Client: The target is a (2Fe-2S) ferredoxin domain-containing protein from Bacillales.

Target sequence: MDKHKAVPKVLTEEERQKKRALSKRLMSSMKQHVLVCNGGCCTIRGDSEAVLQSFKEAVELYDTENSIRVTATQCLSRCGDACSVVVYPEGAWYKHLKPEDIAAFVQEHLLKQNLKESHLSYLYEQGQFVSREAT

Starting minibinder: GELERRLTEENYHEAMREIAREYHNSPEFRQIVREAKYLNIYQGVSSEEMKRRGVAKAKEFLRRQQ

A model of the two together, with the target as the first chain:
Amino acid sequence: MDKHKAVPKVLTEEERQKKRALSKRLMSSMKQHVLVCNGGCCTIRGDSEAVLQSFKEAVELYDTENSIRVTATQCLSRCGDACSVVVYPEGAWYKHLKPEDIAAFVQEHLLKQNLKESHLSYLYEQGQFVSREAT
Amino acid sequence: GELERRLTEENYHEAMREIAREYHNSPEFRQIVREAKYLNIYQGVSSEEMKRRGVAKAKEFLRRQQ
């Protein structure tokens, strides 16, 4: 018996049905998808691991409707904006969010569905991303 | 106190967020919030039932904090 060999994960039909039902509930509850860049430069320049932990804690406590999903991504090609945070469906690309900003960001902007203009870099408007830094 | 009085099923989400602002460092309170979300999302318990159970648990917690 070789305990070091990988055993393929086989799901019962009941387990598959439970996963589909869960996926449907998670998708149905989601109002915003937050993508946090965890690529090399955002990890170094933007402390992205601490930003992710801050999101986890804030969403756990304040997102009582389970409406916000947070996903770590590889490089988003916005390294100058570290830590880069993106919110869909709004298409809002934020720059320079720090761990201490996140609790207020979740409460005052995500849950209220309004933009954090001070940290907004780009916004998707009418079919294209428009710079909001110049205004 | 005032947090317990404002906690109702009708005002559940806002009231729970207000409690969380004061008790964010409490492992017990964090577990109450986690369990309520688990019941609703992962076990499919209705929002009405989740709120009923969540209000009961959070009020018990608040009474122990006096």
């Amino acid at each position: 018996m070789d305990k070091h060999k990988a055993v393929p994960k086989v799901l019962t039909e009941e387990e598959r049905q439970k996963k589909r039902a869960l996926s449907k509930r998670l998708m149905s509850s989601m109002k915003q998808h937050v993508l946090v860049c965890n690529g090399g430069c955002c990890t170094i320049r933007g402390d992205s691991e601490a930003v992710l932990q801050s999101f986890k804690e804030a969403v756990e406590l304040y997102d009582t409707e389970n409406s916000i999903r947070v996903t770590a991504t590889q490089c988003l090609s916005r390294c100058g904006d570290a830590c880069s945070v993106v919110v869909y469906p709004e298409g809002a690309w934020y720059k320079h969010l720090k761990p201490e900003d996140i609790a207020a960001f979740v409460q005052e902007h995500l849950l209220k569905q309004n933009l954090k203009e001070s940290h907004l870099s780009y916004l998707y408007e009418q079919g294209q991303f428009v710079s909001r830094e110049a205004t | 106190g005032e947090l317990e009085r404002r906690l109702t099923e009708e005002n559940y989400h806002e009231a729970m967020r207000e409690i969380a602002r004061e008790y964010h460092n409490s492992p017990e309170f964090r577990q109450i919030v986690r369990e309520a979300k688990y019941l609703n999302i992962y076990q499919g318990v209705s929002s009405e039932e989740m709120k009923r159970r969540g209000v009961a648990k959070a009020k018990e917690f608040l009474r122990r904090q006096q």

Consultant: All the structures and binding effects discussed here are predicted rather than measured.

Client: What does Ala20Val+Tyr42Phe do to the binder?

Consultant: Predicted binding is reduced. In the parent, the best design so far, Ala20 sits against target Leu61 and Tyr62, and Tyr42 against target Leu22. The mutant has no reliable pose. Valine may crowd its site, but the missing tyrosine hydroxyl could also matter.

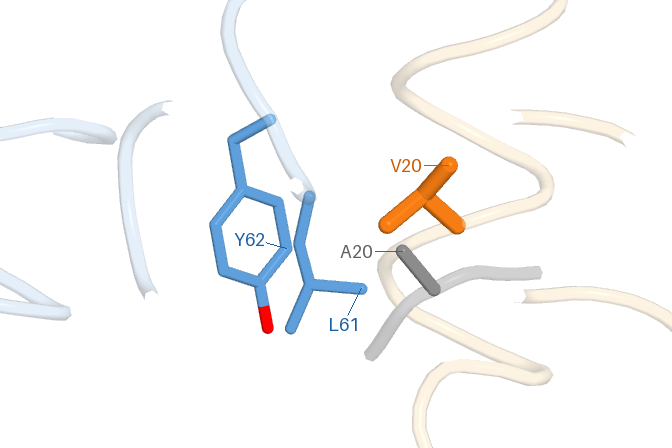
Ala20Val is shown with the old side chain gray, the new one orange, and target Leu61 and Tyr62 blue. Dashes in these pictures mark polar contacts in a single prediction; the text counts only contacts that most of the models share.

Client: And Arg17Tyr+Tyr42Leu?

Consultant: This pair reduces predicted binding. On helix 2, Tyr17 touches target Tyr62, Gln107 and Leu111 but lacks arginine's hydrogen bond to target Thr64. Binder His13 and Arg21 also lose their bonds to target Thr64 and Gln107, respectively. Leu42 still meets target Leu22, so the polar losses seem the likelier cause.

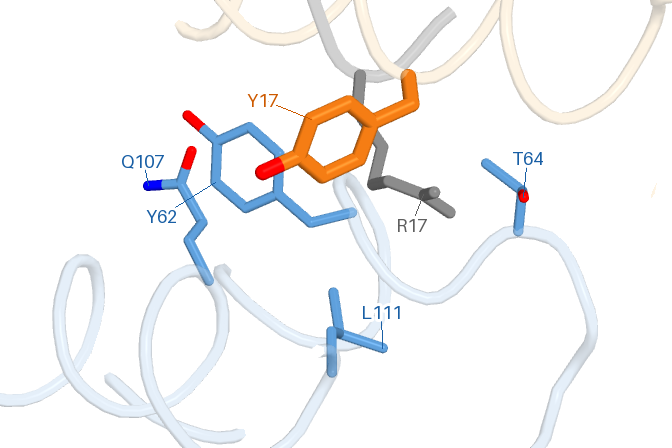
Arg17Tyr appears with target Tyr62, Thr64, Gln107 and Leu111.

Client: What about His13Thr+Arg21His?

Consultant: Predicted binding is reduced, with no dependable pose. The parent's His13 lies against target Thr64 and Glu65, and its Arg21 against target Tyr62. Shorter side chains may not preserve this packing and the accompanying hydrogen bonds.

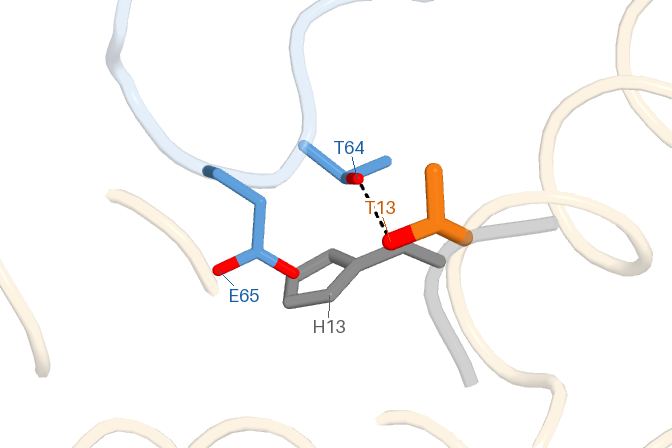
His13Thr appears with target Thr64 and Glu65.

Client: How does Tyr42Glu+Met50Phe fare?

Consultant: It leaves predicted binding essentially unchanged, so the parent stays. Position 42, on helix 3, trades contact with target Leu22 for a backbone hydrogen bond to target Arg25. Position 50, on helix 4, makes no consistent target contact either way.

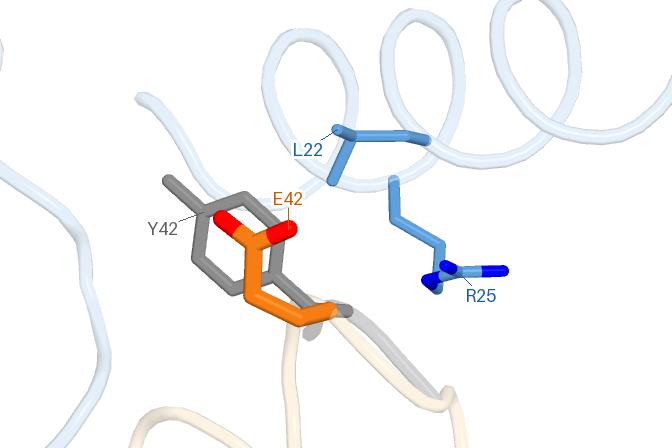
Tyr42Glu is drawn with target Leu22 and Arg25.

Client: And His24Trp+Gly44Asp?

Consultant: Predicted binding is greatly reduced. Both binder loop residues originally graze the target, His24 at Leu61 and Tyr62, Gly44 at Arg25. Tryptophan's bulk or the loss of glycine's flexibility might be responsible, but there is no trustworthy pose to consult.

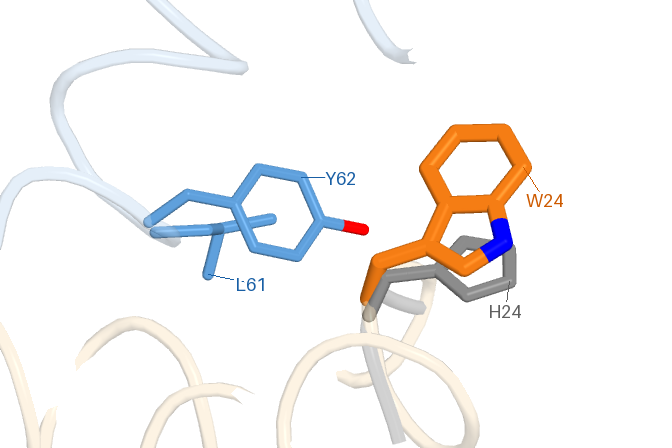
His24Trp is drawn with target Leu61 and Tyr62.

Client: What happens with His13Gln+Phe29His?

Consultant: Predicted binding is sharply reduced, and the binder's placement is uncertain. The parent's Phe29 makes a hydrophobic contact with target Leu61, which polar histidine probably suits less well. Replacing His13 also risks its hydrogen bond to target Thr64.

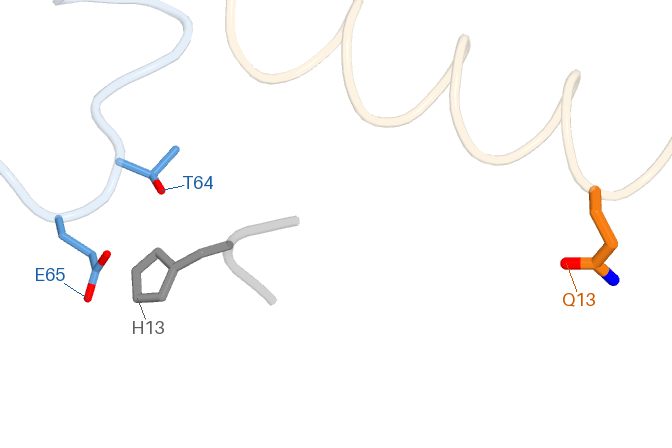
His13Gln is overlaid on the parent's pose beside target Thr64 and Glu65.

Client: What about Tyr42Val+Gly54Ala?

Consultant: Predicted binding is improved, and this becomes the parent. Val42 gives up target Leu22 and bonds through its backbone to target Arg25, while binder Val33 and Arg34 settle against target Glu60. The Glu42 mutant gains the same contacts without benefit, so they don't explain the result. Ala54 has no lasting target contact but may stabilize helix 4.

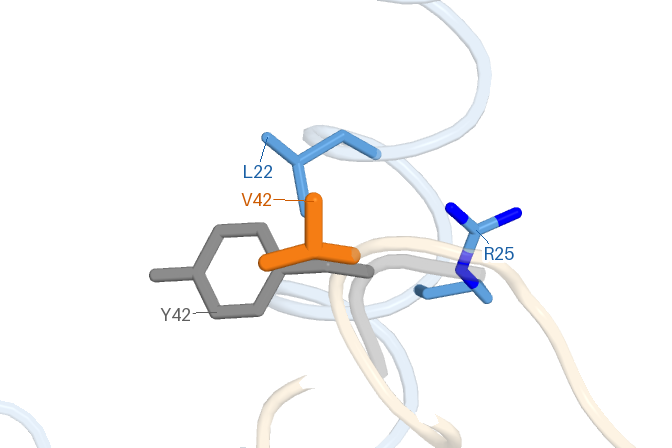
Tyr42Val appears with target Leu22 and Arg25.

Client: And Val42Leu+Gly44Tyr?

Consultant: These changes greatly reduce predicted binding and leave no reliable pose. Both sites adjoin target Arg25 in the parent. Both replacements of binder Gly44 accompany large losses, suggesting that its loop needs glycine, though neither comes alone.

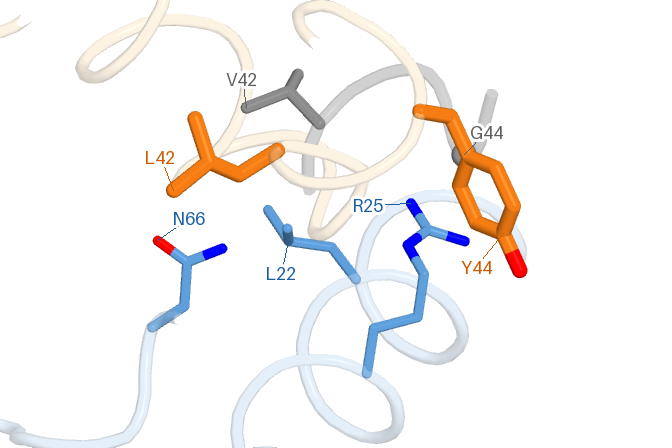
Val42Leu+Gly44Tyr is overlaid on the parent's pose beside target Leu22, Arg25 and Asn66.

Client: How does Val33Arg+Ile41Leu fare?

Consultant: Predicted binding is greatly improved, and both changes carry forward. Val33 only rests against target Glu60. Arg33 also reaches target Thr64 and hydrogen-bonds to the backbone of target Glu60 and Leu61, as suits a long donor facing carbonyl oxygens. Binder Lys37 releases the backbone of target Val59 and Glu60.

Meanwhile, binder Arg17 gains a salt bridge to target Glu65 and a bond to target Tyr62's backbone, and binder His24 closes on target Leu61. Leu41 keeps isoleucine's contacts with target Arg25, Leu26 and Asn66. The new polar network plausibly helps, but the two changes' effects cannot be separated.

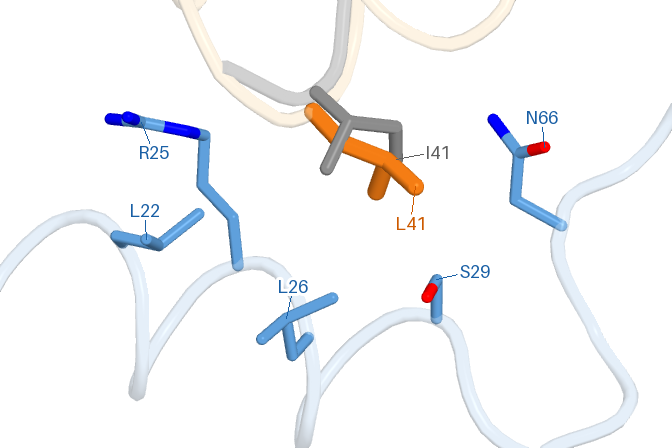
Ile41Leu appears with target Leu22, Arg25, Leu26, Ser29 and Asn66.

Client: What does Asn40Gln+Leu41Met do?

Consultant: It improves predicted binding, giving a new parent. Flexible Met41 keeps leucine's contacts and adds packing against target Arg25, while Gln40 loses asparagine's hydrogen bond to target Asn66. Binder Lys37 stops bonding to target Asn66 and Asp63, and binder Arg33 takes over the Asp63 backbone. The gains may outweigh those losses.

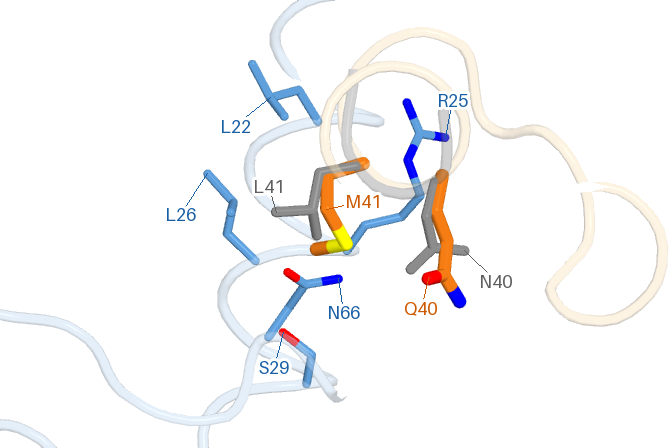
Asn40Gln+Leu41Met appears with target Arg25, Leu26 and Asn66.

Client: And Tyr12Trp+Lys37Gln?

Consultant: Predicted binding is strongly reduced. Position 12 only brushes target Thr64 either way, while Gln37 largely loses lysine's packing against target Asn66. The links from binder Arg17 to target Glu65 and binder Arg33 to target Asp63 disappear, suggesting indirect damage.

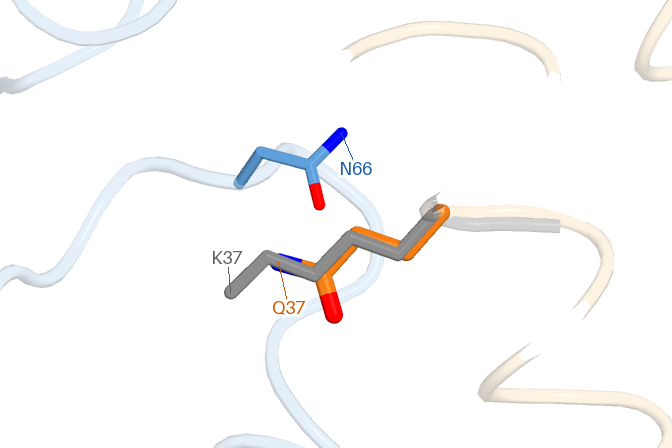
Lys37Gln is drawn with target Asn66.

Client: What about His13Thr+Gln43Asn?

Consultant: A large reduction in predicted binding follows. Thr13 hydrogen-bonds to target Glu65 but loses histidine's packing and its bond to target Thr64. Binder Arg17's salt bridge goes too. Position 43 stays marginal at target Arg25, so the disturbance around position 13 seems more relevant.

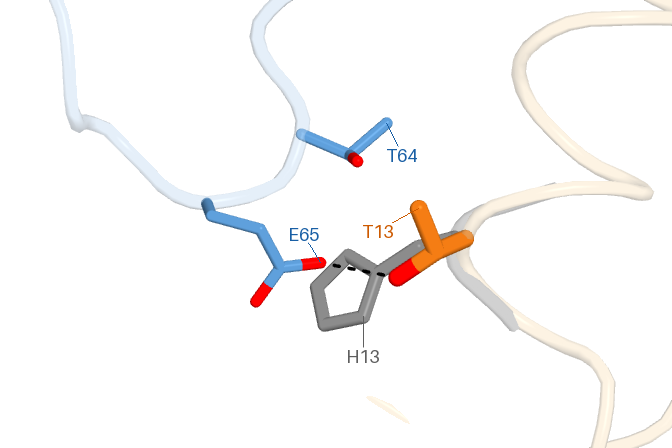
His13Thr is drawn with target Thr64 and Glu65.

Client: How does Met16Arg+Phe29Tyr fare?

Consultant: Predicted binding is greatly reduced, with no credible pose. In the parent, Met16 skims target Thr64 and Phe29 leans on target Leu61. An added charge or hydroxyl may be hard to accommodate there.

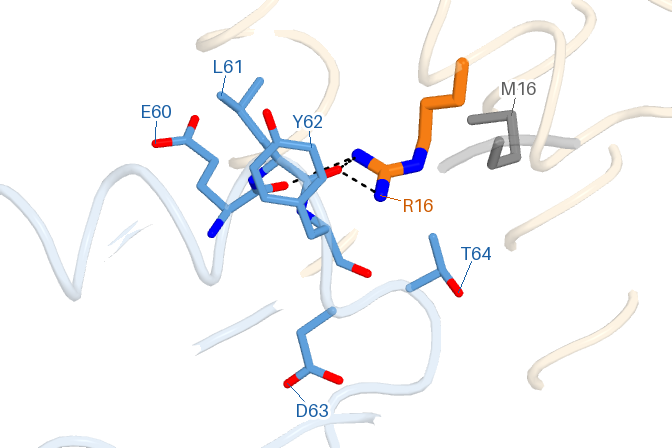
Met16Arg appears with target Glu60 through Thr64.

Client: And His24Met+Lys37Leu?

Consultant: This mutant has much reduced predicted binding. Met24 has a looser contact with target Leu61 than histidine does, while Leu37 still meets target Asn66 but lacks lysine's charge. These modest contact differences don't explain so large a loss.

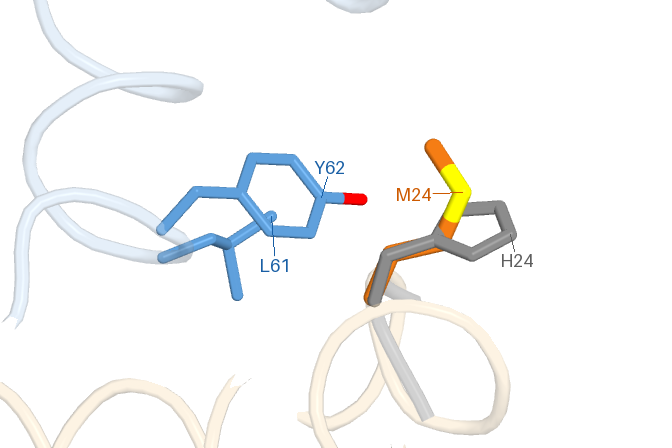
His24Met appears with target Leu61 and Tyr62.

Client: What happens with His13Ser+Arg33Val?

Consultant: Predicted binding is sharply reduced. Val33 still touches target Glu60, but arginine's backbone bonds to the target vanish. Ser13 bonds to target Thr64 and Glu65 without histidine's packing. Binder Arg17's salt bridge and His24's packing are lost too. Binder Lys37 regains bonds to target Asp63 and Asn66, apparently too little to compensate.

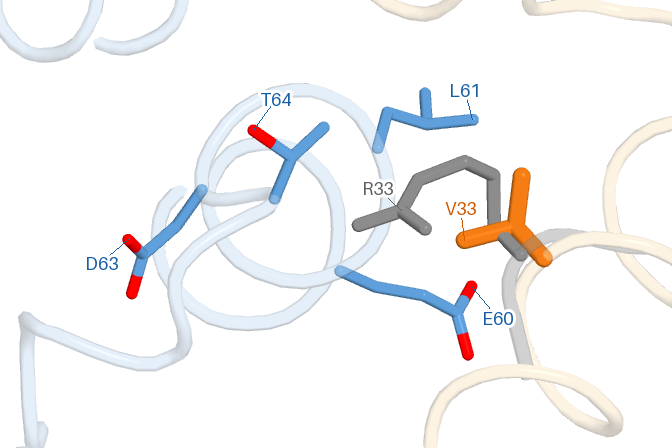
Arg33Val is drawn with target Glu60, Leu61, Asp63 and Thr64.

Client: What about His13Lys+His24Phe?

Consultant: The pair reduces predicted binding. Lys13 touches target Glu65 without forming a salt bridge and loses target Thr64, while binder Arg17 loses its own bridge. Phe24 only grazes target Leu61 and Tyr62. Histidine's compact, polar ring may fit these sites better.

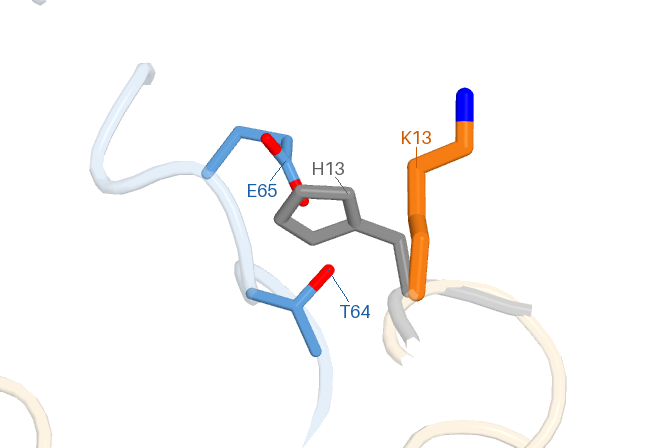
His13Lys is drawn with target Thr64 and Glu65.

Client: Which design is best overall?

Consultant: The one carrying Val33Arg+Asn40Gln+Ile41Met+Tyr42Val+Gly54Ala, whose predicted binding is greatly improved over the start, with a confidently modelled interface.

Its sequence is: GELERRLTEENYHEAMREIAREYHNSPEFRQIRREAKYLQMVQGVSSEEMKRRAVAKAKEFLRRQQ

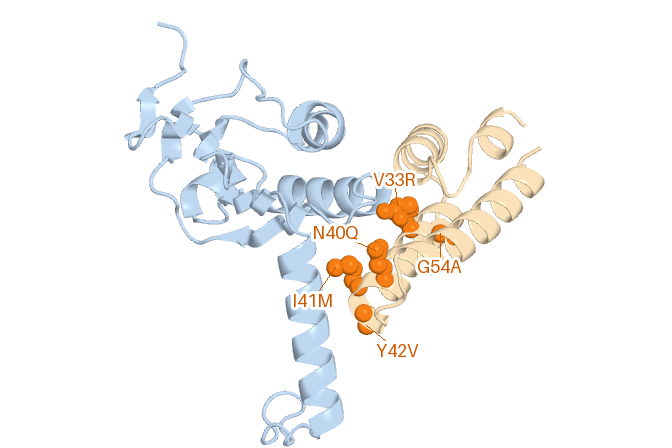
The whole complex shows the target in pale blue and the binder in pale orange, with side chains that differ from the start as orange spheres.

Client: What does this target want from a binder?

Consultant: The predictions favor hydrogen-bond donors and positive charges along target Glu60 to Glu65. Binder Arg33 engages the backbone, His13 bonds to target Thr64, and Arg17 and Arg34 pair with target Glu65 and Glu60, respectively. Binder Ala20, Arg21, His24, Phe29 and Arg30 cover the hydrophobic patch at target Leu61 and Tyr62. Near target Arg25, Leu26 and Asn66, the favored binder has flexible, hydrophobic Met41, backbone bonds from positions 41 and 42, and Lys37 alongside.

The predictions argue against replacing binder His13, Arg17, His24, Arg33, Lys37 or Gly44, enlarging Ala20, or making Phe29 more polar. Because the changes all come in pairs, each single-position preference remains an inference.